Reshaping a minibinder against a HEPN AbiU2-like protein

A tryptophan sits on a strand of the target, a HEPN AbiU2-like domain-containing protein from Actinomycetes, and offers its backbone to a partner strand. A 70-residue minibinder pairs its fourth strand there and lays its second helix alongside. All structures here are models, so every effect on binding is a prediction rather than a measurement.

The target sequence: MRGPNGPGHPPSEPVIAERLRTEATNWINGVSLQSSRIAQAFRNRHSSHVDFQALEIDLHFFLIAVFRLRRCVERVSNRVRGLSVPLTARVGVFDDAIPSLRRLRNVSEHIDEYNLDEGRDSQVSRIQVQTWYLDTAEGGGLIWGWLGERLDVEQTHEAALLLYRGFLADVDTWIGTARAGSDSLSADHPADTSAMSDPADIETA

The starting binder: MYEIEVYVGDVEAAKFILKNLKDVEVLSVEEEELYVVITIRSKRNVEEINKEVIEIVKDTDLEVYGLRPA

Folding the sequences together gives this model.
Amino acid sequence: MRGPNGPGHPPSEPVIAERLRTEATNWINGVSLQSSRIAQAFRNRHSSHVDFQALEIDLHFFLIAVFRLRRCVERVSNRVRGLSVPLTARVGVFDDAIPSLRRLRNVSEHIDEYNLDEGRDSQVSRIQVQTWYLDTAEGGGLIWGWLGERLDVEQTHEAALLLYRGFLADVDTWIGTARAGSDSLSADHPADTSAMSDPADIETA
Amino acid sequence: MYEIEVYVGDVEAAKFILKNLKDVEVLSVEEEELYVVITIRSKRNVEEINKEVIEIVKDTDLEVYGLRPA
């Protein structure tokens, strides 16, 4: 009897693209929901006893949803050969717009460890993790200050929308071409799945 | 001038921060169910106050949560 490494049936490139497009749609909806909740909670902070802890939670969920959207696009770029070039470019533009995203998300996923001074990054103390701020940007957007980074919530939401819309357009075009043509050459030959693992993505497991 | 809310874990944290926080006017201290809210007025913005608060409490076991514009 084979162990956990028994043979699998990796999905085809069209199935990968369609599944991750569906997942990305869920994550962009999550990004928009969290952005709206954060803005509403901030606007309403004077008219009722606003739950400060709920606002912090919404900020972390916003961060997670944004990163998960990026990961969907990145996964398709690595697994679907015909989409690799355009989607790699889109992820690059997105990363340049939100350079702090990976670091903030990595700490957020391990916040319990940092709250006990057991985090892997020795430059991140318990006090820095616990002590965050909100501010307003020059253009009126809401800024989340955390770990020495400034994350513009509205600008991040706009970058996520741009990434998603480009991703959706590229996938829709590629699927249309695959269905119309003789794309049978890639039906049982997905992108190199043995190269999907990236040591730099260990924290996202 | 900026008006800033500082959210802290308890009255001990609030007293310690207010004792060491420079050049601010204390507008209120309100005890809530799960935390204490200090409201201050300052020439320094929320980011600058955040950095000072971190320095004030960095070697303590005090609990400081978030800061936001009042």

Each variant mutates the binder and is compared with the parent sequence, the best design up to that point.

The first variant combines Y35→R and V64→N. Y35, in a loop, rests against target F52, and V64, on strand 4, against target T131. Computed binding goes down sharply. Both new residues only graze the target, and the binder loses hydrogen bonds from N50 and T60. Polar replacements probably pack poorly here, though either could be responsible.

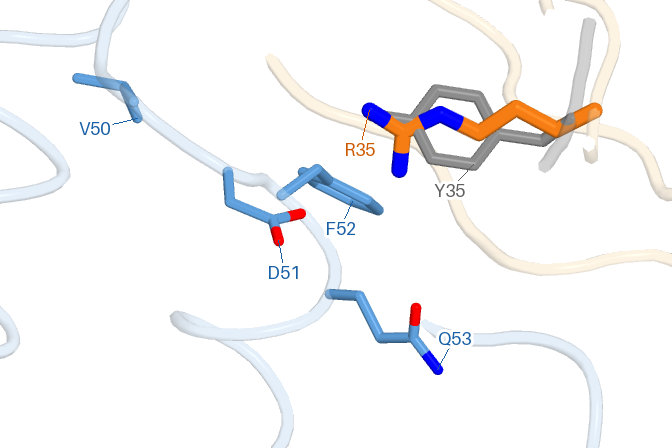
Y35→R near target V50, F52 and Q53, with the old side chain gray, the new one orange and target residues blue. Throughout, dashed lines are the polar contacts of just the one model drawn; the discussion ignores those that don't recur across predictions.

V46→L enlarges a helix 2 residue that touches target Y133 and D135. The ranking is about level, and valine stays. Leucine meets the same neighbors, so its extra carbon seems to add little.

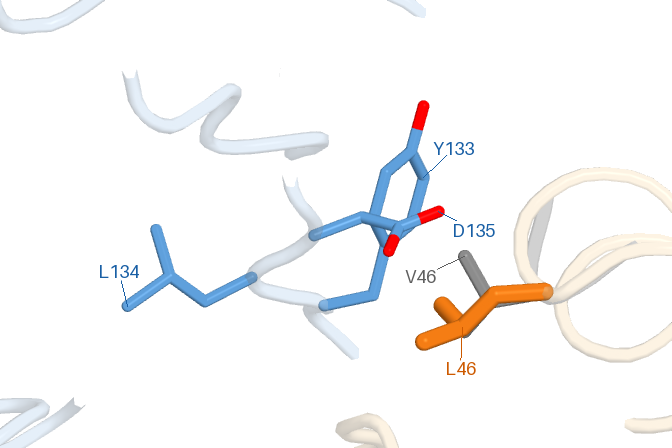
V46→L beside target Y133, L134 and D135.

D61→A and L62→V alter the loop before strand 4, where D61 brushes target R126 and the L62 backbone hydrogen bonds to it. The pair is computed to be unfavorable. A61 has no lasting contact, V62 only skims target I127, and the backbone bonds from binder positions 60 and 62 to R126 disappear. The original side chains may help hold this loop in shape.

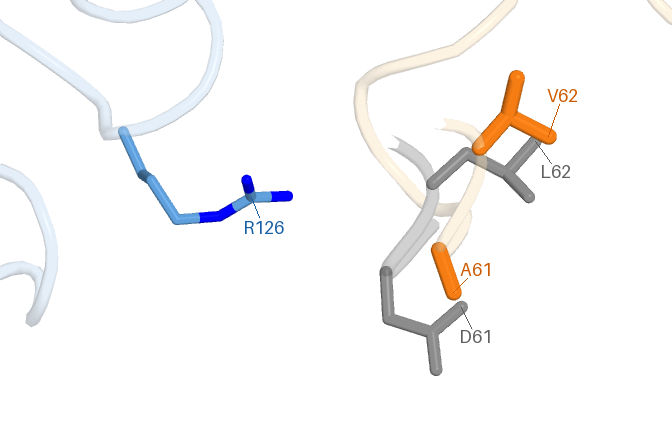
D61→A and L62→V near target R126.

E47→F replaces a helix 2 glutamate that lies against target Y133 and forms a salt bridge with target R150. This variant ranks far lower. Its modelled placement is too uncertain to read contacts from, but phenylalanine cannot supply the negative charge that pairs with arginine.

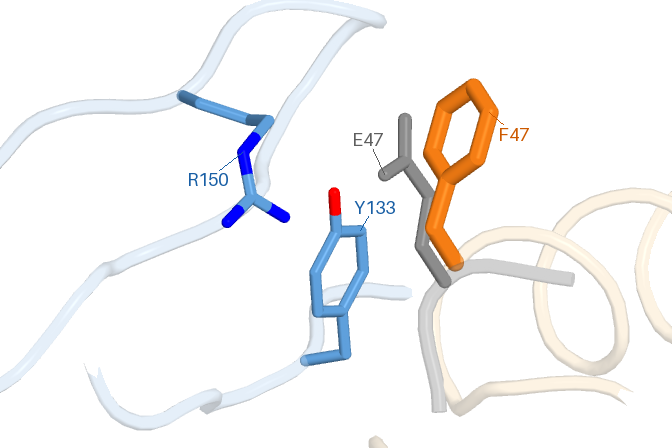
E47→F with target Y133 and R150.

A70→S changes the binder's C-terminal residue, whose backbone hydrogen bonds to target R45 and H46. Computed binding hardly moves, and alanine is retained. Serine keeps only the H46 bond. A position that works through its backbone may care little about its side chain.

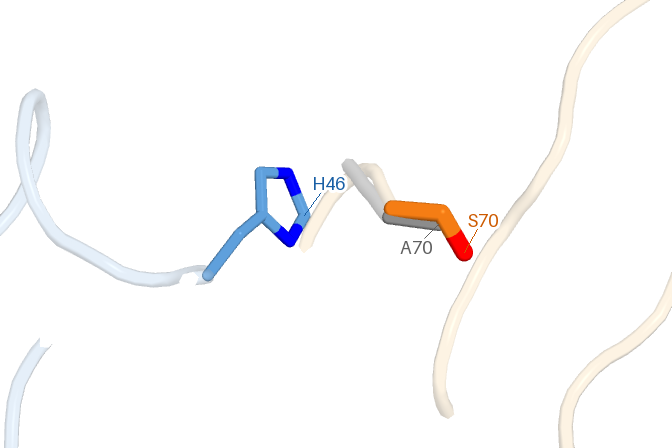
A70→S next to target H46.

D61→E comes with P69→A. D61 is at the fringe of target R126, while P69, on strand 4, nestles among target F42, L134 and D135 and bonds through its backbone to R45. Computed binding goes down. E61 remains peripheral, and A69 gains a backbone bond to L134 but gives up the R45 bond and the packing against F42 and L134. Losing the proline ring is a plausible cause, though it is not tested alone.

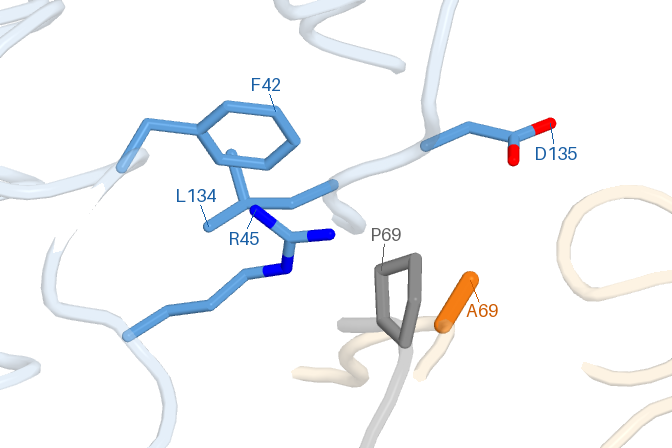
P69→A among target F42, R45, L134 and D135.

Y35→W and K58→F change the loop tyrosine on target F52 and a helix 2 lysine that just reaches target I127. The result ranks lower than the parent sequence. W35 lies against target Q53 instead of F52, and F58 makes only glancing contact. Binder E32 gains a hydrogen bond to target H49, but N50 and L62 lose theirs. The added bulk apparently finds no snug place to sit.

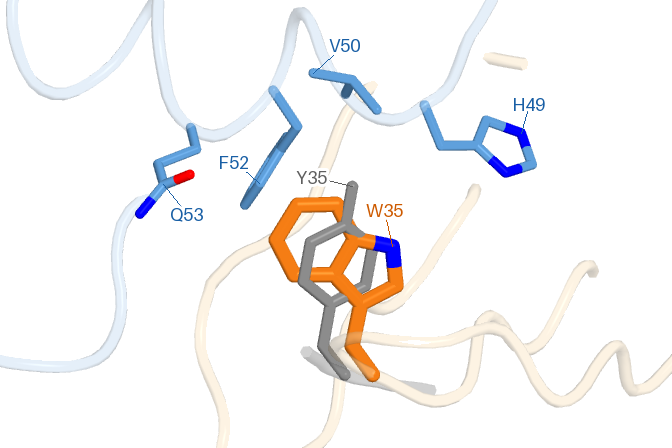
Y35→W near target H49, F52 and Q53.

Y7→F removes the hydroxyl from a strand 1 tyrosine that leans on target F52. Computed binding goes up, and F7 joins the parent sequence. The ring keeps F52 and also meets target H49, probably because a fully nonpolar ring settles more easily against this aromatic patch.

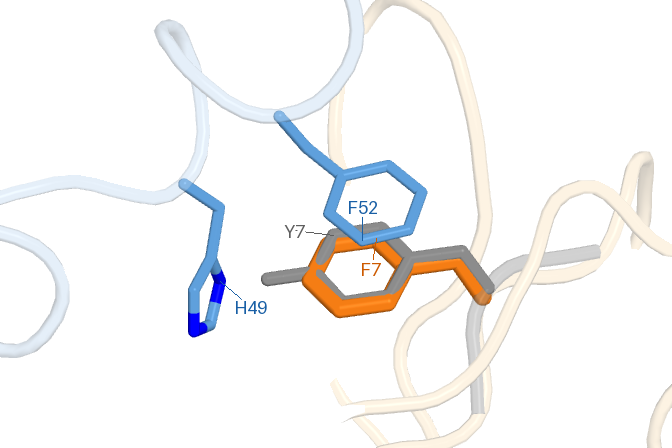
Y7→F beside target H49 and F52.

E63→Q neutralizes a loop glutamate that forms a salt bridge with target R126 and a hydrogen bond with Q130. The rank is essentially unchanged, so glutamate remains. Glutamine loses both interactions and only brushes Q130. They may be worth little overall, as is common where water competes for polar groups.

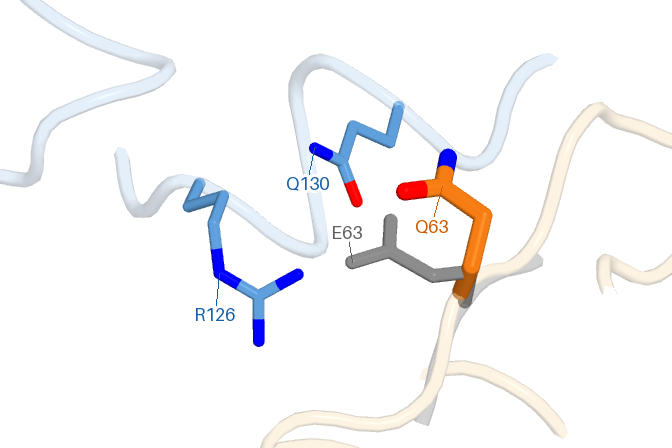
E63→Q with target R126 and Q130.

V37→T and N50→R arrive together. V37, on strand 3, touches target H49, while N50, on helix 2, hydrogen bonds to the target T131 backbone and contacts Y133. They are computed to be strongly unfavorable. T37 loses its contact, and although R50 preserves those of asparagine, the binder's T60 and L62 let go of target R126. The long arginine may nudge the binder out of place, or threonine may disturb its packing.

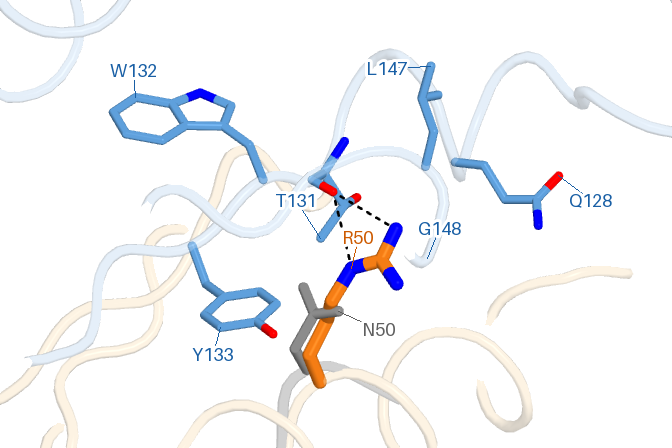
N50→R near target Q128, T131, W132 and Y133.

I54→N and P69→K replace a helix 2 isoleucine lying on target I127 and T131, and the proline beside target F42 and L134. Computed binding goes down steeply. N54 retains only I127. K69 makes backbone bonds and reaches target T136 but lacks proline's packing, and binder V57, L62 and E63 lose contacts too. New polar interactions seem a poor trade for the nonpolar ones.

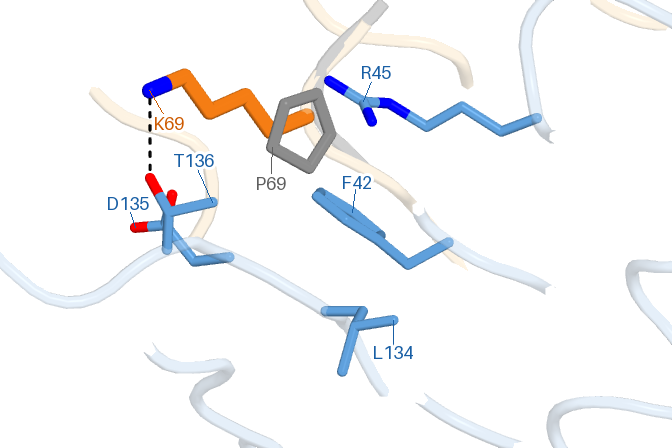
P69→K with target F42, R45, L134 and T136.

D61→F and P69→L put hydrophobic side chains at the loop position skirting target R126 and at the proline site by F42 and L134. This pair ranks much lower. F61 stays marginal, and L69 bonds through its backbone to target R45 and L134 without reproducing the ring's packing. Hydrophobicity alone may not substitute for proline's shape, although F61 could share the blame.

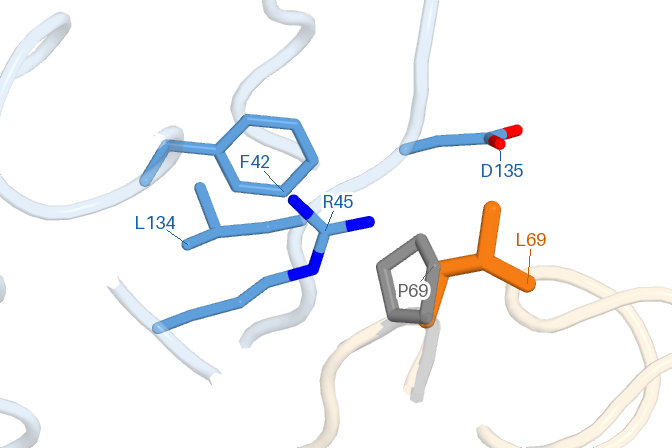
P69→L among target F42, R45, L134 and D135.

G66→A adds a methyl group on strand 4, where glycine makes only faint contact with target F52, Q130 and the tryptophan, W132. The mutation is computed to be favorable and is carried forward. Alanine fits against F52 and W132, and binder V64 and Y65 gain contacts, though some are lost elsewhere. The methyl likely fills a small gap while making the strand less flexible.

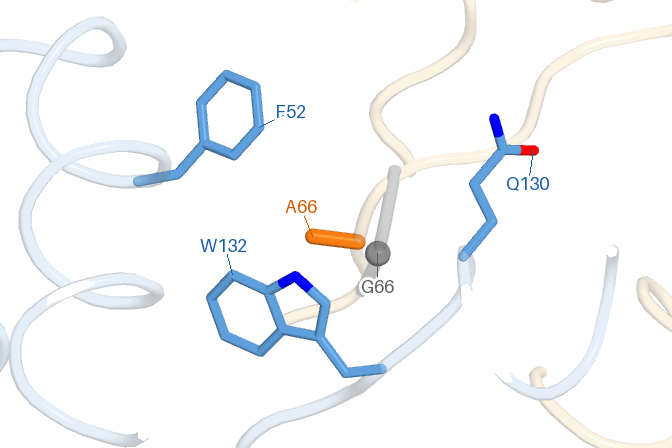
G66→A beside target F52, Q130 and W132.

A70→V branches the terminal residue, whose backbone now bonds to target R45. Computed binding holds about steady, and the parent sequence keeps alanine. Valine's backbone reaches both R45 and H46, again suggesting that the side chain matters little.

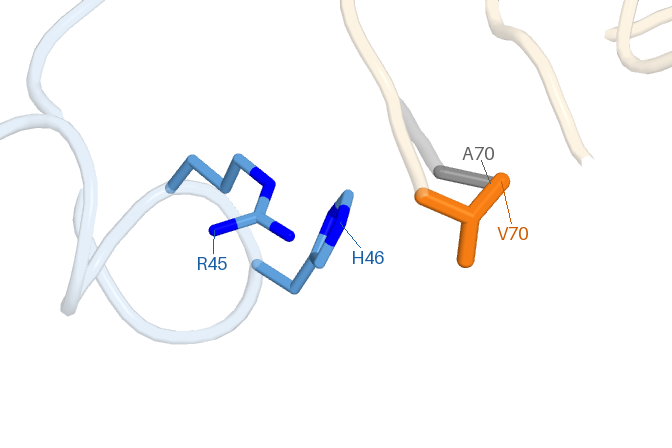
A70→V next to target R45 and H46.

I54→L reshapes the helix 2 side chain that now rests on target T131. The variant ranks lower. Leucine touches both I127 and T131, yet binder V57 loses I127, and T60 and E63 lose hydrogen bonds. Moving the branch point may gain a local contact at the neighbors' expense.

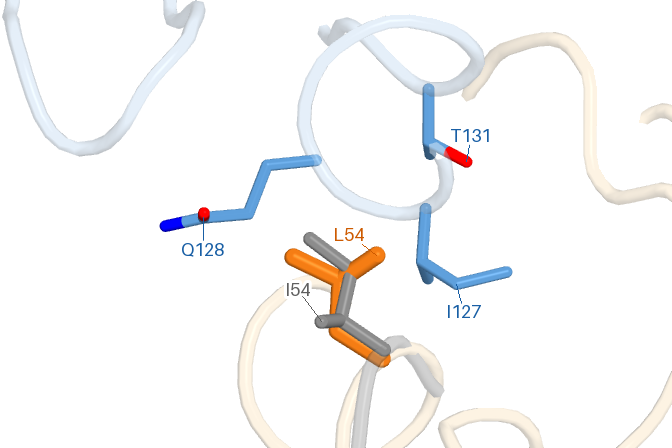
I54→L near target I127, Q128 and T131.

E47→F is made again, now with F7 and A66 present. The glutamate contacts target Y133 and pairs with R150. Computed binding goes down by a wide margin. Phenylalanine keeps Y133 but loses R150, which points to the salt bridge as the likely missing piece.

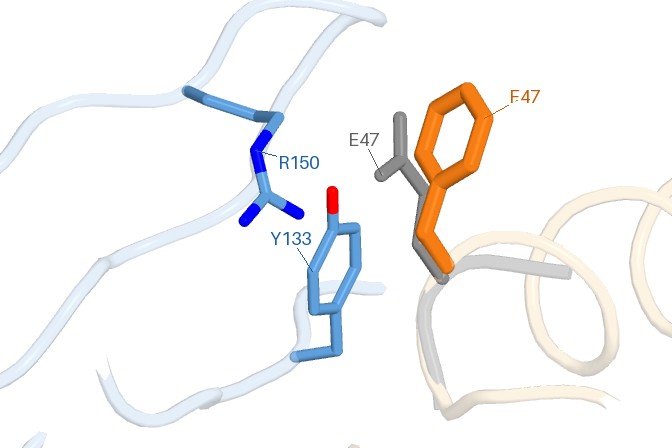
E47→F beside target Y133 and R150.

N50→H is paired with R68→I. N50 now touches only target Y133, while R68, on strand 4, bonds to the backbone of target R45 but holds its positive charge close to that arginine's. The variant ranks higher, and both mutations are kept. H50 restores the hydrogen bond to the target T131 backbone and lies against T131, W132 and Y133, while I68 meets target F42 and W132. Better packing and relief of charge repulsion are both plausible, and neither mutation can take sole credit.

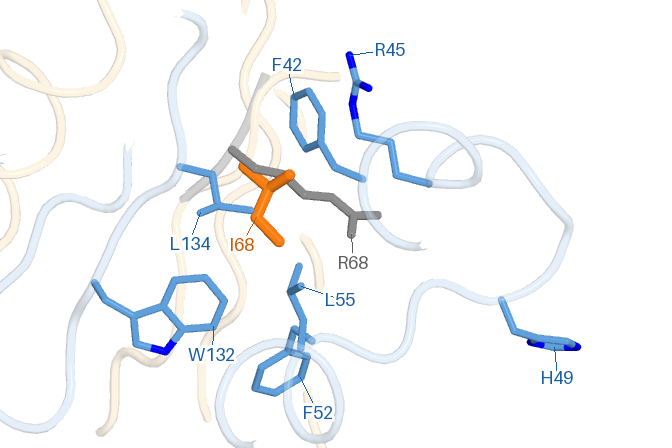
R68→I among target F42, R45, F52, W132 and L134.

The best design carries Y7→F, N50→H, G66→A and R68→I. It ranks far higher than the start, and its interface is predicted with confidence.

Its sequence: MYEIEVFVGDVEAAKFILKNLKDVEVLSVEEEELYVVITIRSKRNVEEIHKEVIEIVKDTDLEVYALIPA

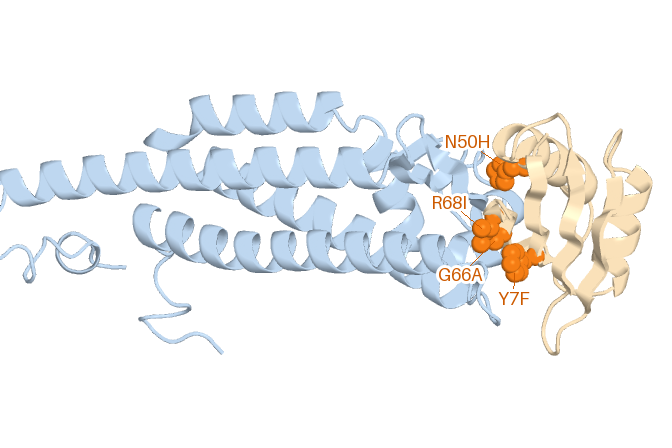
The whole final complex, with the target pale blue, the binder pale orange and side chains that differ from the start as orange spheres.

The predictions favor a binder that pairs its backbone at Y65 and L67 with target W132 and L134, then covers the nearby aromatic rings with well-fitting nonpolar groups. That means phenylalanine at binder position 7 against target F52, alanine at 66 against F52 and W132, and isoleucine at 68 and proline at 69 by F42. On helix 2, they favor glutamate at 47 for target R150, isoleucine at 54, and histidine at 50 along the target strand. The evidence for positions 50, 68 and 69 comes only from paired mutations.

The substitutions tried at binder positions 46, 63 and 70 make little predicted difference. The changes to avoid are trading the charge at 47 for an aromatic ring and reshaping I54, along with, less certainly, replacing P69, Y35 or V64 or putting arginine at 50. Many lower-ranked variants also lose backbone bonds from binder T60 or L62 to target R126, so a new contact is best weighed against what it displaces along that loop.